# A nanobody against an SCP2 domain-containing protein from Adineta ricciae

The target is an SCP2 domain-containing protein from Adineta ricciae, possibly a single domain of it: MPQEDLKAQVAFAEINKRAQAQPTLVKKVGAVIVFDITKGGNVQQSWTVDGKQGTIYEGKPKEGATAQVTITVDDDDFIQLATGQANAPALFAKGKLKVKGNVMLAQKLSTLFKEQSKL

The starting binder is a 115-residue nanobody (VHH): QVQLQESGGGLVQAGGSLRLSCAVSGISVSDLIMYWYRQAPGKQRELVAIIGTDGLTFYADSAKGRFTISRDNTKNTVYLQMDNLKPEDTAVYYCNARRDDTHYWGQGTQVTVSS

Predicted complex (target, then binder):
Amino acid sequence: MPQEDLKAQVAFAEINKRAQAQPTLVKKVGAVIVFDITKGGNVQQSWTVDGKQGTIYEGKPKEGATAQVTITVDDDDFIQLATGQANAPALFAKGKLKVKGNVMLAQKLSTLFKEQSKL
Amino acid sequence: QVQLQESGGGLVQAGGSLRLSCAVSGISVSDLIMYWYRQAPGKQRELVAIIGTDGLTFYADSAKGRFTISRDNTKNTVYLQMDNLKPEDTAVYYCNARRDDTHYWGQGTQVTVSS
Repeated sequence: MPQEDLKAQVAFAEINKRAQAQPTLVKKVGAVIVFDITKGGNVQQSWTVDGKQGTIYEGKPKEGATAQVTITVDDDDFIQLATGQANAPALFAKGKLKVKGNVMLAQKLSTLFKEQSKL
Repeated sequence: QVQLQESGGGLVQAGGSLRLSCAVSGISVSDLIMYWYRQAPGKQRELVAIIGTDGLTFYADSAKGRFTISRDNTKNTVYLQMDNLKPEDTAVYYCNARRDDTHYWGQGTQVTVSS
């Protein structure tokens, strides 16, 4: 059903390239976070940020990893988060972001995204 | 109201450069997330670059290292500098802006890269 590439795919692909060059970037997150990216309220694709292993990949956590936070967010709202235009608590307060687990861990994502784009 | 107008497209030889402009009226570009998309004949529109309100940028793999998105707040304009152009970059290029839940689109500018 989804016919258009997700903006989140571009963001995650770029972040992943930097993580491969600097694996400690992802490890600073320190937690396993799953993003369920939606369009029109329907999940289109998930990404896992494995802050314990220092990896980022499409899909749910691989066997042996357990999500500590699952974040459900629209593709356009994810871009606000990834570009620093909004933060997770702000989007959560507006009902634009749903969190399962410890929302305080989601705040570490701003460091990941900002360090990714400094270059 | 809010309007976006692309310019700067044209015909260029492979290896050449172009700078696209997206002039914005009706709102300050500093309040917008700005995007460049492109669409080649028979293909889906694809995202090329993103610039956030604080200047953070993301690039598609096809653009990284060759294209640069930038913003000039005094001219209320967003740019896409395209270097080392290839025939596969031939497409109509669109700027797009988002504020809250609203998206605004320009009419597009044609870029044709000859071999």

The site is mostly helical. Target residues K7 to R18 contribute one helical stretch, D76 to T83 another, and Q116 and S117 a third, with loop residues such as G84, Q85 and K96 alongside.

Nothing here is measured: every structure and every outcome is a prediction. Numbering runs sequentially along each chain and follows no antibody scheme. Each candidate is made from the incumbent, the best design so far, and compared with it.

## CDR1 and the middle of CDR2

If you make Y35F in the binder's CDR1, predicted binding to the target goes down. The substitution keeps the aromatic ring and removes its hydroxyl. Neither the starting design nor this candidate can be placed reliably on the target, so contacts cannot explain the loss. The starting design remains the incumbent.

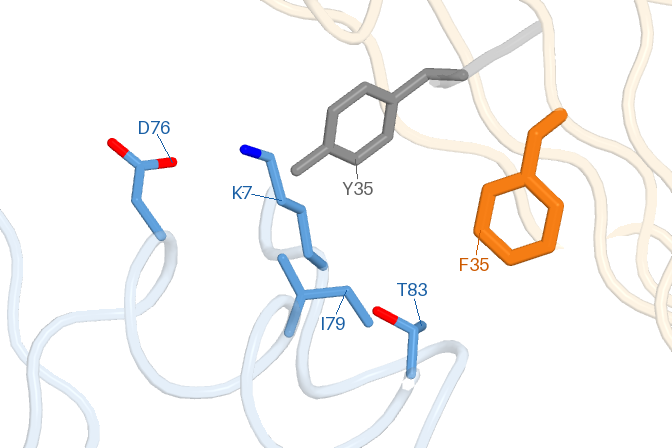
Binder substitution Y35F with target K7, D76, I79 and T83, the old side chain in gray, the new one in orange and the target residues in blue. Each close-up shows one of several predicted models, with close polar atoms joined by dashes; some don't hold up in repeat predictions, and the text doesn't count them.

The T53H variant, in CDR2, is predicted to engage the target more strongly than the incumbent does. With threonine there is no dependable model of the complex. With histidine there is one, in which H53 lies against target Q85 and hydrogen-bonds to it. The imidazole offers more reach than threonine and a flat face for the glutamine to rest on, which may help locate the binder. T53H is carried forward.

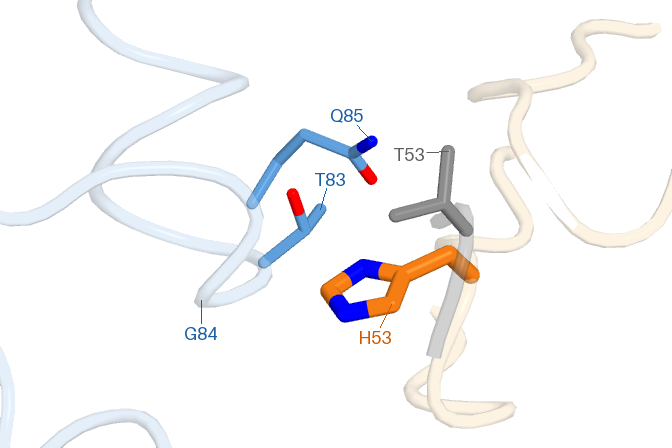
Binder substitution T53H with target T83, G84 and Q85.

G52S, next door in the binder's CDR2, weakens modelled binding. G52 only grazes target T83, and with serine the placement of the binder becomes uncertain again. A plausible reading is that there is little room for a side chain here, or that the loop needs the backbone freedom of glycine. G52 stays.

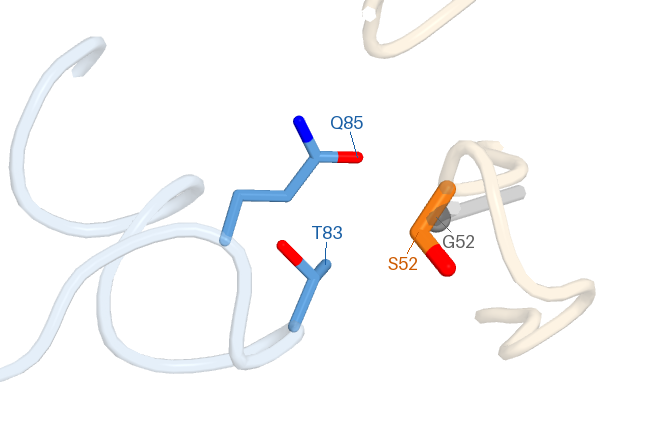
Binder substitution G52S with target T83 and Q85.

If L56I is introduced into CDR2, binding is expected to improve. Leucine rests against target T83 and S117; isoleucine keeps both and also reaches target K114. The two side chains are equal in size and similarly hydrophobic, so the gain probably comes from shape, with the branch now closer to the backbone. L56I joins T53H in the incumbent.

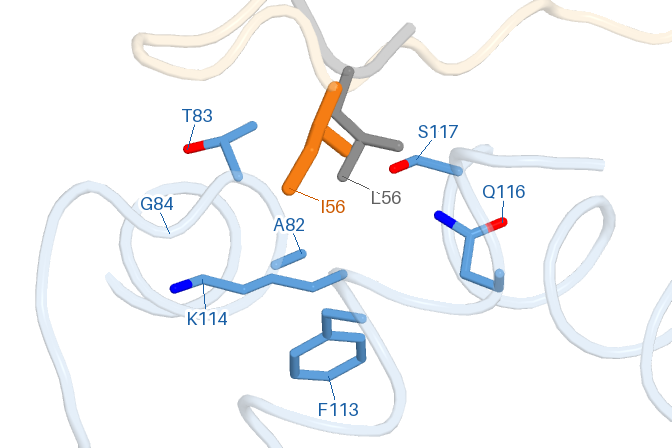
Binder substitution L56I with target residues including T83, K114 and S117.

## CDR3 and target D76

R98Q, in CDR3, leaves the nanobody a stronger binder in the prediction. The arginine lies against target D76, hydrogen-bonds to its backbone and forms a salt bridge with target D77. Glutamine keeps both interactions with D76 and gives up the salt bridge, so the contacts alone do not account for the gain. Perhaps a shorter, neutral side chain makes the same hydrogen bond at a lower cost in desolvation and lost flexibility. R98Q is kept.

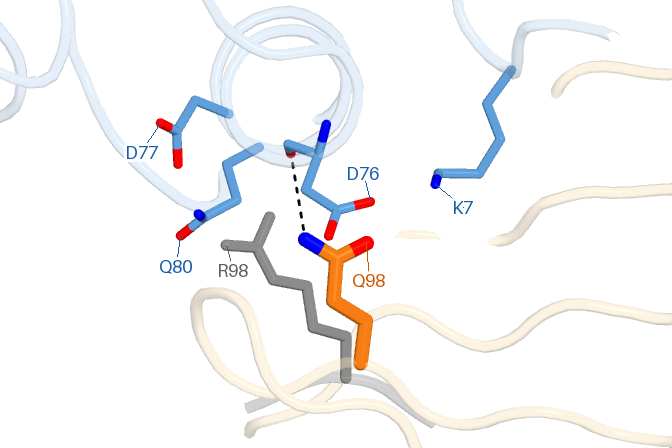
Binder substitution R98Q with target K7, D76, D77 and Q80.

## The start of CDR2 and the target's I79 helix

Against the incumbent, the G52D variant is predicted to be by far the weaker binder. Glycine sits at the edge of contact with target T83 and Q85, and with aspartate no trustworthy complex emerges. Since neutral serine also loses, charge is unlikely to be the whole story. Both results fit a position with little tolerance for a side chain, and glycine is retained.

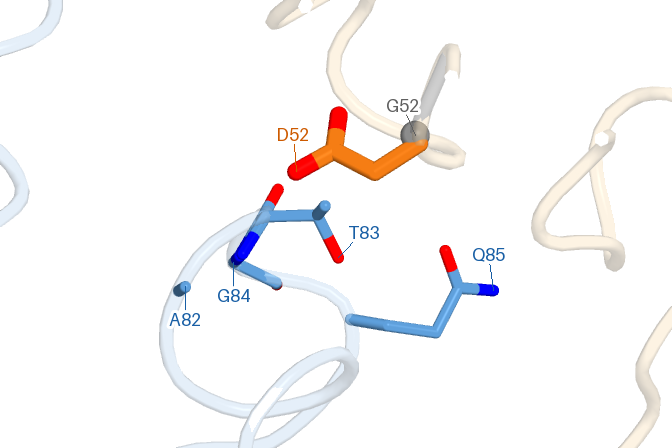
Binder substitution G52D, overlaid on the earlier design's pose, with target A82, T83, G84 and Q85.

If you make I50N in CDR2, computed binding drops sharply. I50 meets target I79 in a simple hydrophobic contact, whereas the asparagine candidate has no well-defined position on the target. An amide needs hydrogen-bond partners that an isoleucine side chain cannot offer, which probably makes it a poor neighbour for this patch. I50 stays.

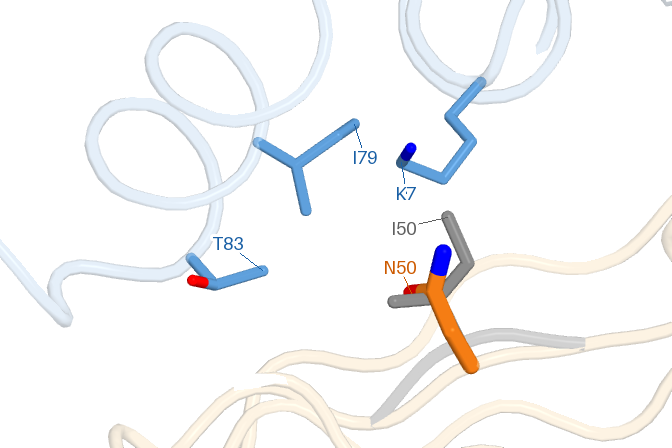
Binder substitution I50N, overlaid on the earlier design's pose, with target K7, I79 and T83.

## Along CDR3

The Q98E variant is predicted to engage the target far less strongly than the incumbent does. Glutamate still lies against target D76, but it loses the hydrogen bond to that residue's backbone and brings two negative charges together. It does gain a salt bridge with target K7, and binder Y35 gains a hydrogen bond to the same lysine, yet these apparently fail to compensate. Arginine and glutamine can both donate a side-chain hydrogen bond and charged glutamate cannot, which suggests the position needs a donor. Q98 is retained.

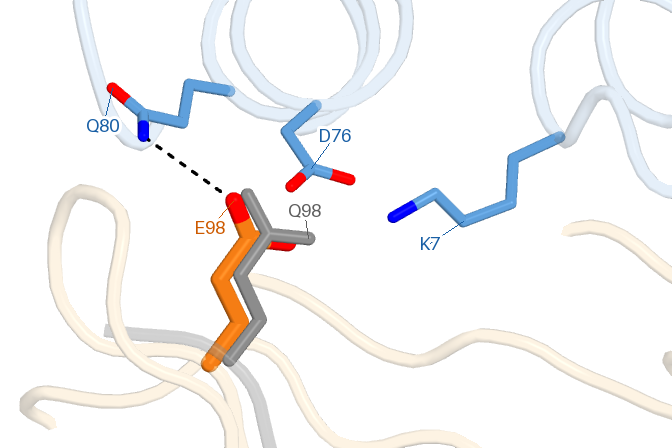
Binder substitution Q98E with target K7, D76 and Q80.

D100G and D101S, made together in the binder's CDR3, strengthen predicted binding. Before and after, position 100 only brushes target D76 and Q80, and position 101 only brushes target D76 and K96, so no new contact explains the result. Removing two carboxylates near target D76 may ease repulsion, and glycine may let the loop relax. Neither substitution can be credited alone, and both go forward.

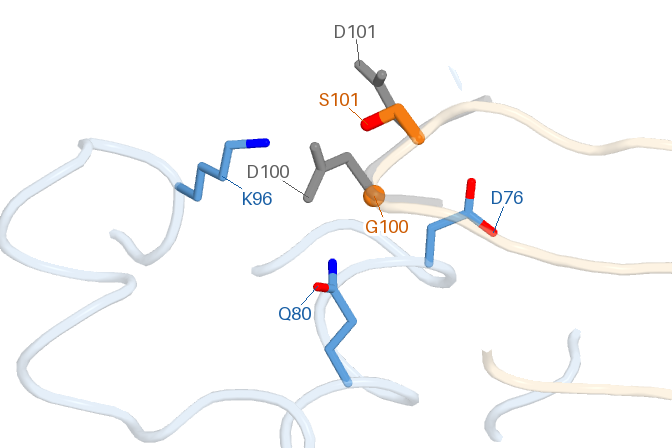
Binder substitutions D100G and D101S with target D76, Q80 and K96.

## The end of CDR2, where the target's helices meet

If F58W is introduced into CDR2, binding is expected to weaken greatly. F58 nestles among target A11, E14, I15, A82, T83 and Q116, touching all three helical stretches. With tryptophan the binder can no longer be docked with confidence. The indole is probably too bulky for a space that accommodates a phenyl ring, and the incumbent stands.

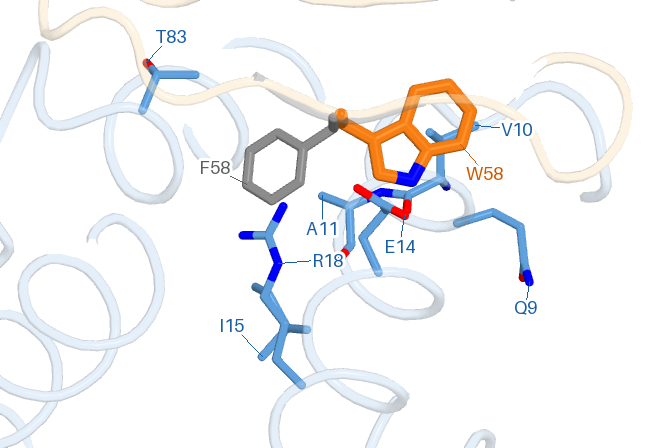
Binder substitution F58W, overlaid on the earlier design's pose, with target residues including A11, E14, I15 and T83.

F58V with Y59E, both in CDR2, leaves the nanobody a much weaker binder in the model. Valine touches target V10, E14 and F113, keeping only E14 of the phenylalanine's partners. Y59 hydrogen-bonds through its backbone to target E14, whereas E59 merely skims target V10 and E14. Binder K64 also loses its packing against target E14, although it no longer sits near the like charge of target R18. An underfilled hollow and a new acid beside target E14 could each contribute, but this candidate cannot separate them. Neither substitution is kept.

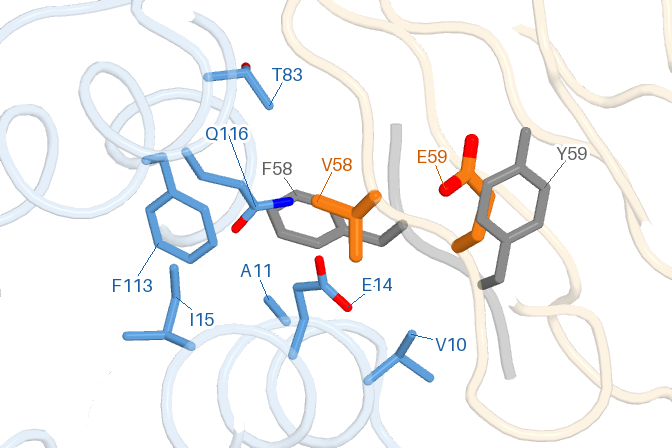
Binder substitutions F58V and Y59E with target residues including V10, E14, I15 and F113.

Compared with the incumbent, the F58H variant is predicted to be much the weaker binder. Phenylalanine covers largely nonpolar surface, including target A11, I15 and A82, and with histidine the model offers no reliable arrangement of the complex. Aromatic character alone therefore seems insufficient: imidazole is smaller and far more polar than phenyl. F58 stays.

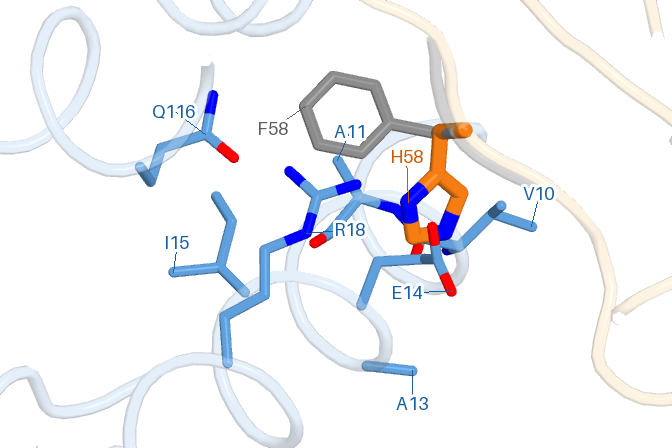
Binder substitution F58H, overlaid on the earlier design's pose, with target residues including A11, E14, I15 and Q116.

## CDR1, from target Q85 to K7

If you make D31T in CDR1, predicted binding stays about where it is. Both residues hydrogen-bond to target Q85 through the binder's backbone, which probably explains why exchanging the side chain matters so little. The incumbent keeps D31.

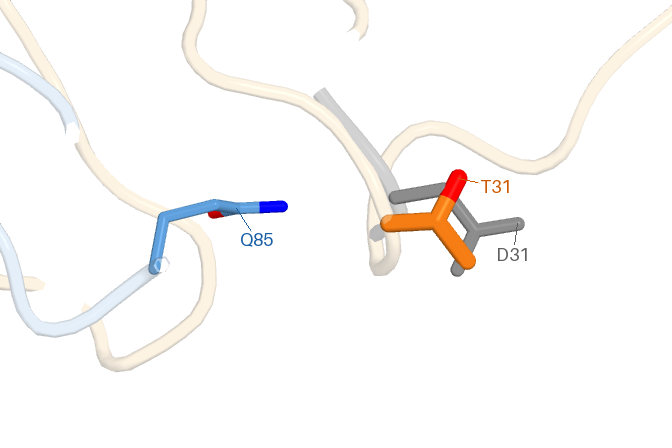
Binder substitution D31T with target Q85.

The I33V variant, also in CDR1, is modelled as engaging the target about as strongly as the incumbent does. Isoleucine lies against target I79, Q80 and Q85. Valine, one carbon smaller, loses I79 and keeps the others, while binder S30 gains a backbone hydrogen bond to target Q85. The loss and the gain may roughly cancel, and I33 stays.

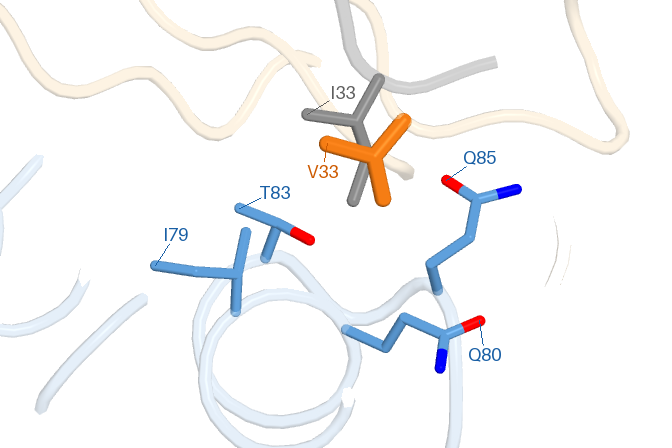
Binder substitution I33V with target I79, Q80, T83 and Q85.

Y35H, further along the binder's CDR1, weakens computed binding. Tyrosine spans target K7 and I79, but histidine reaches only K7. New packing elsewhere, of binder I50 against target K7 and binder F58 against target I79, does not rescue the candidate. Phenylalanine also loses here, albeit in the starting design, so the full length of tyrosine, hydroxyl included, may matter. Y35 is retained.

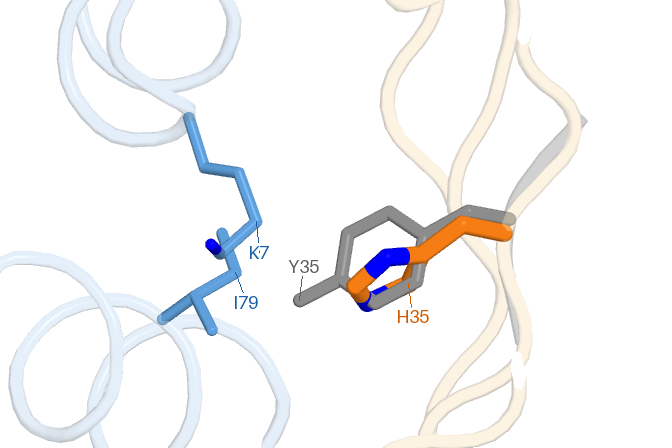
Binder substitution Y35H with target K7 and I79.

## CDR2 between target T83 and S117

If I56N is introduced into CDR2, binding is predicted to weaken. In the incumbent, I56 rests on target T83 and S117, and its earlier contact with target K114 is no longer seen. Asparagine keeps both partners and adds a hydrogen bond to the backbone of target A82, while binder K64 is no longer close to target R18. These changes look favorable and do not explain the loss. Partly burying an amide may cost more than the hydrogen bond repays, and I56 stays.

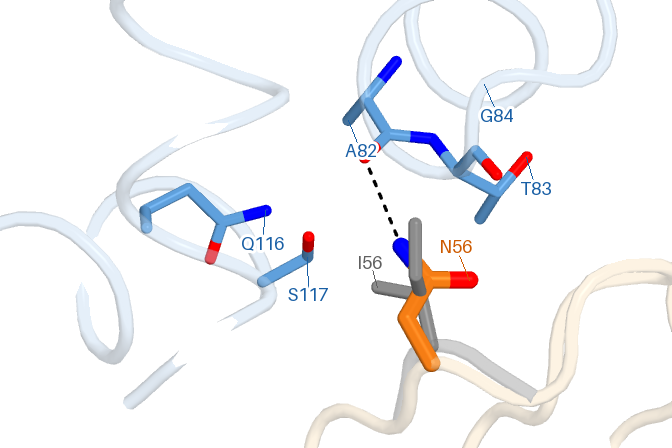
Binder substitution I56N with target A82, T83, G84, Q116 and S117.

## The whole interface

The best design overall carries T53H, L56I, R98Q, D100G and D101S. It is predicted to bind far better than the starting design, and its interface is modelled with confidence.

Its sequence is: QVQLQESGGGLVQAGGSLRLSCAVSGISVSDLIMYWYRQAPGKQRELVAIIGHDGITFYADSAKGRFTISRDNTKNTVYLQMDNLKPEDTAVYYCNAQRGSTHYWGQGTQVTVSS

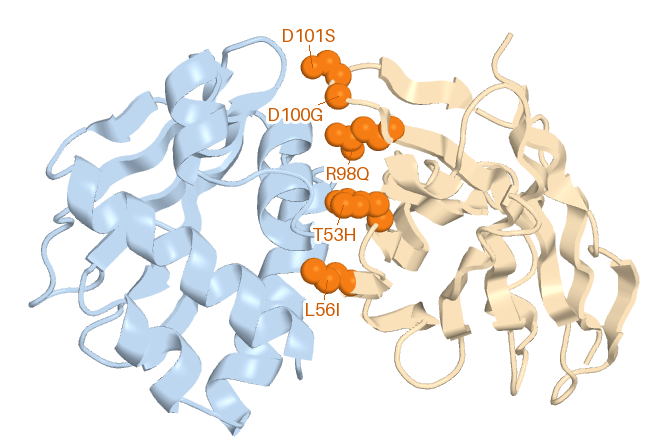
The whole final complex, with the target in pale blue, the binder in pale orange and the side chains that differ from the start as orange spheres.

The predictions favor a hydrophobic center of closely matched shape. They prefer phenylalanine at binder position 58, where the target's helices meet, isoleucine at 50 against target I79, and isoleucine at 56 against target T83 and S117. Binder Y35 bridges target K7 and I79, and position 52 does best as glycine.

Around that center they favor histidine at binder position 53 against target Q85, and a neutral hydrogen-bond donor, glutamine, at 98 for the backbone of target D76. Glycine and serine at 100 and 101 are preferred, as a pair, to two aspartates. Position 31 tolerates threonine and 33 tolerates valine. Other modelled contacts remain untested by substitution: binder L47 rests on target K7 and V10, binder H103 hydrogen-bonds to target D76, and framework residues D61 and K64 form salt bridges with target K17 and E14, respectively.

The predictions argue against adding a side chain at binder position 52, putting a polar amide at 50 or 56, shortening Y35, changing the size or polarity of the ring at 58, and placing an acid at 98 beside target D76. On this surface, an extra hydrogen bond or salt bridge does not by itself improve predicted binding.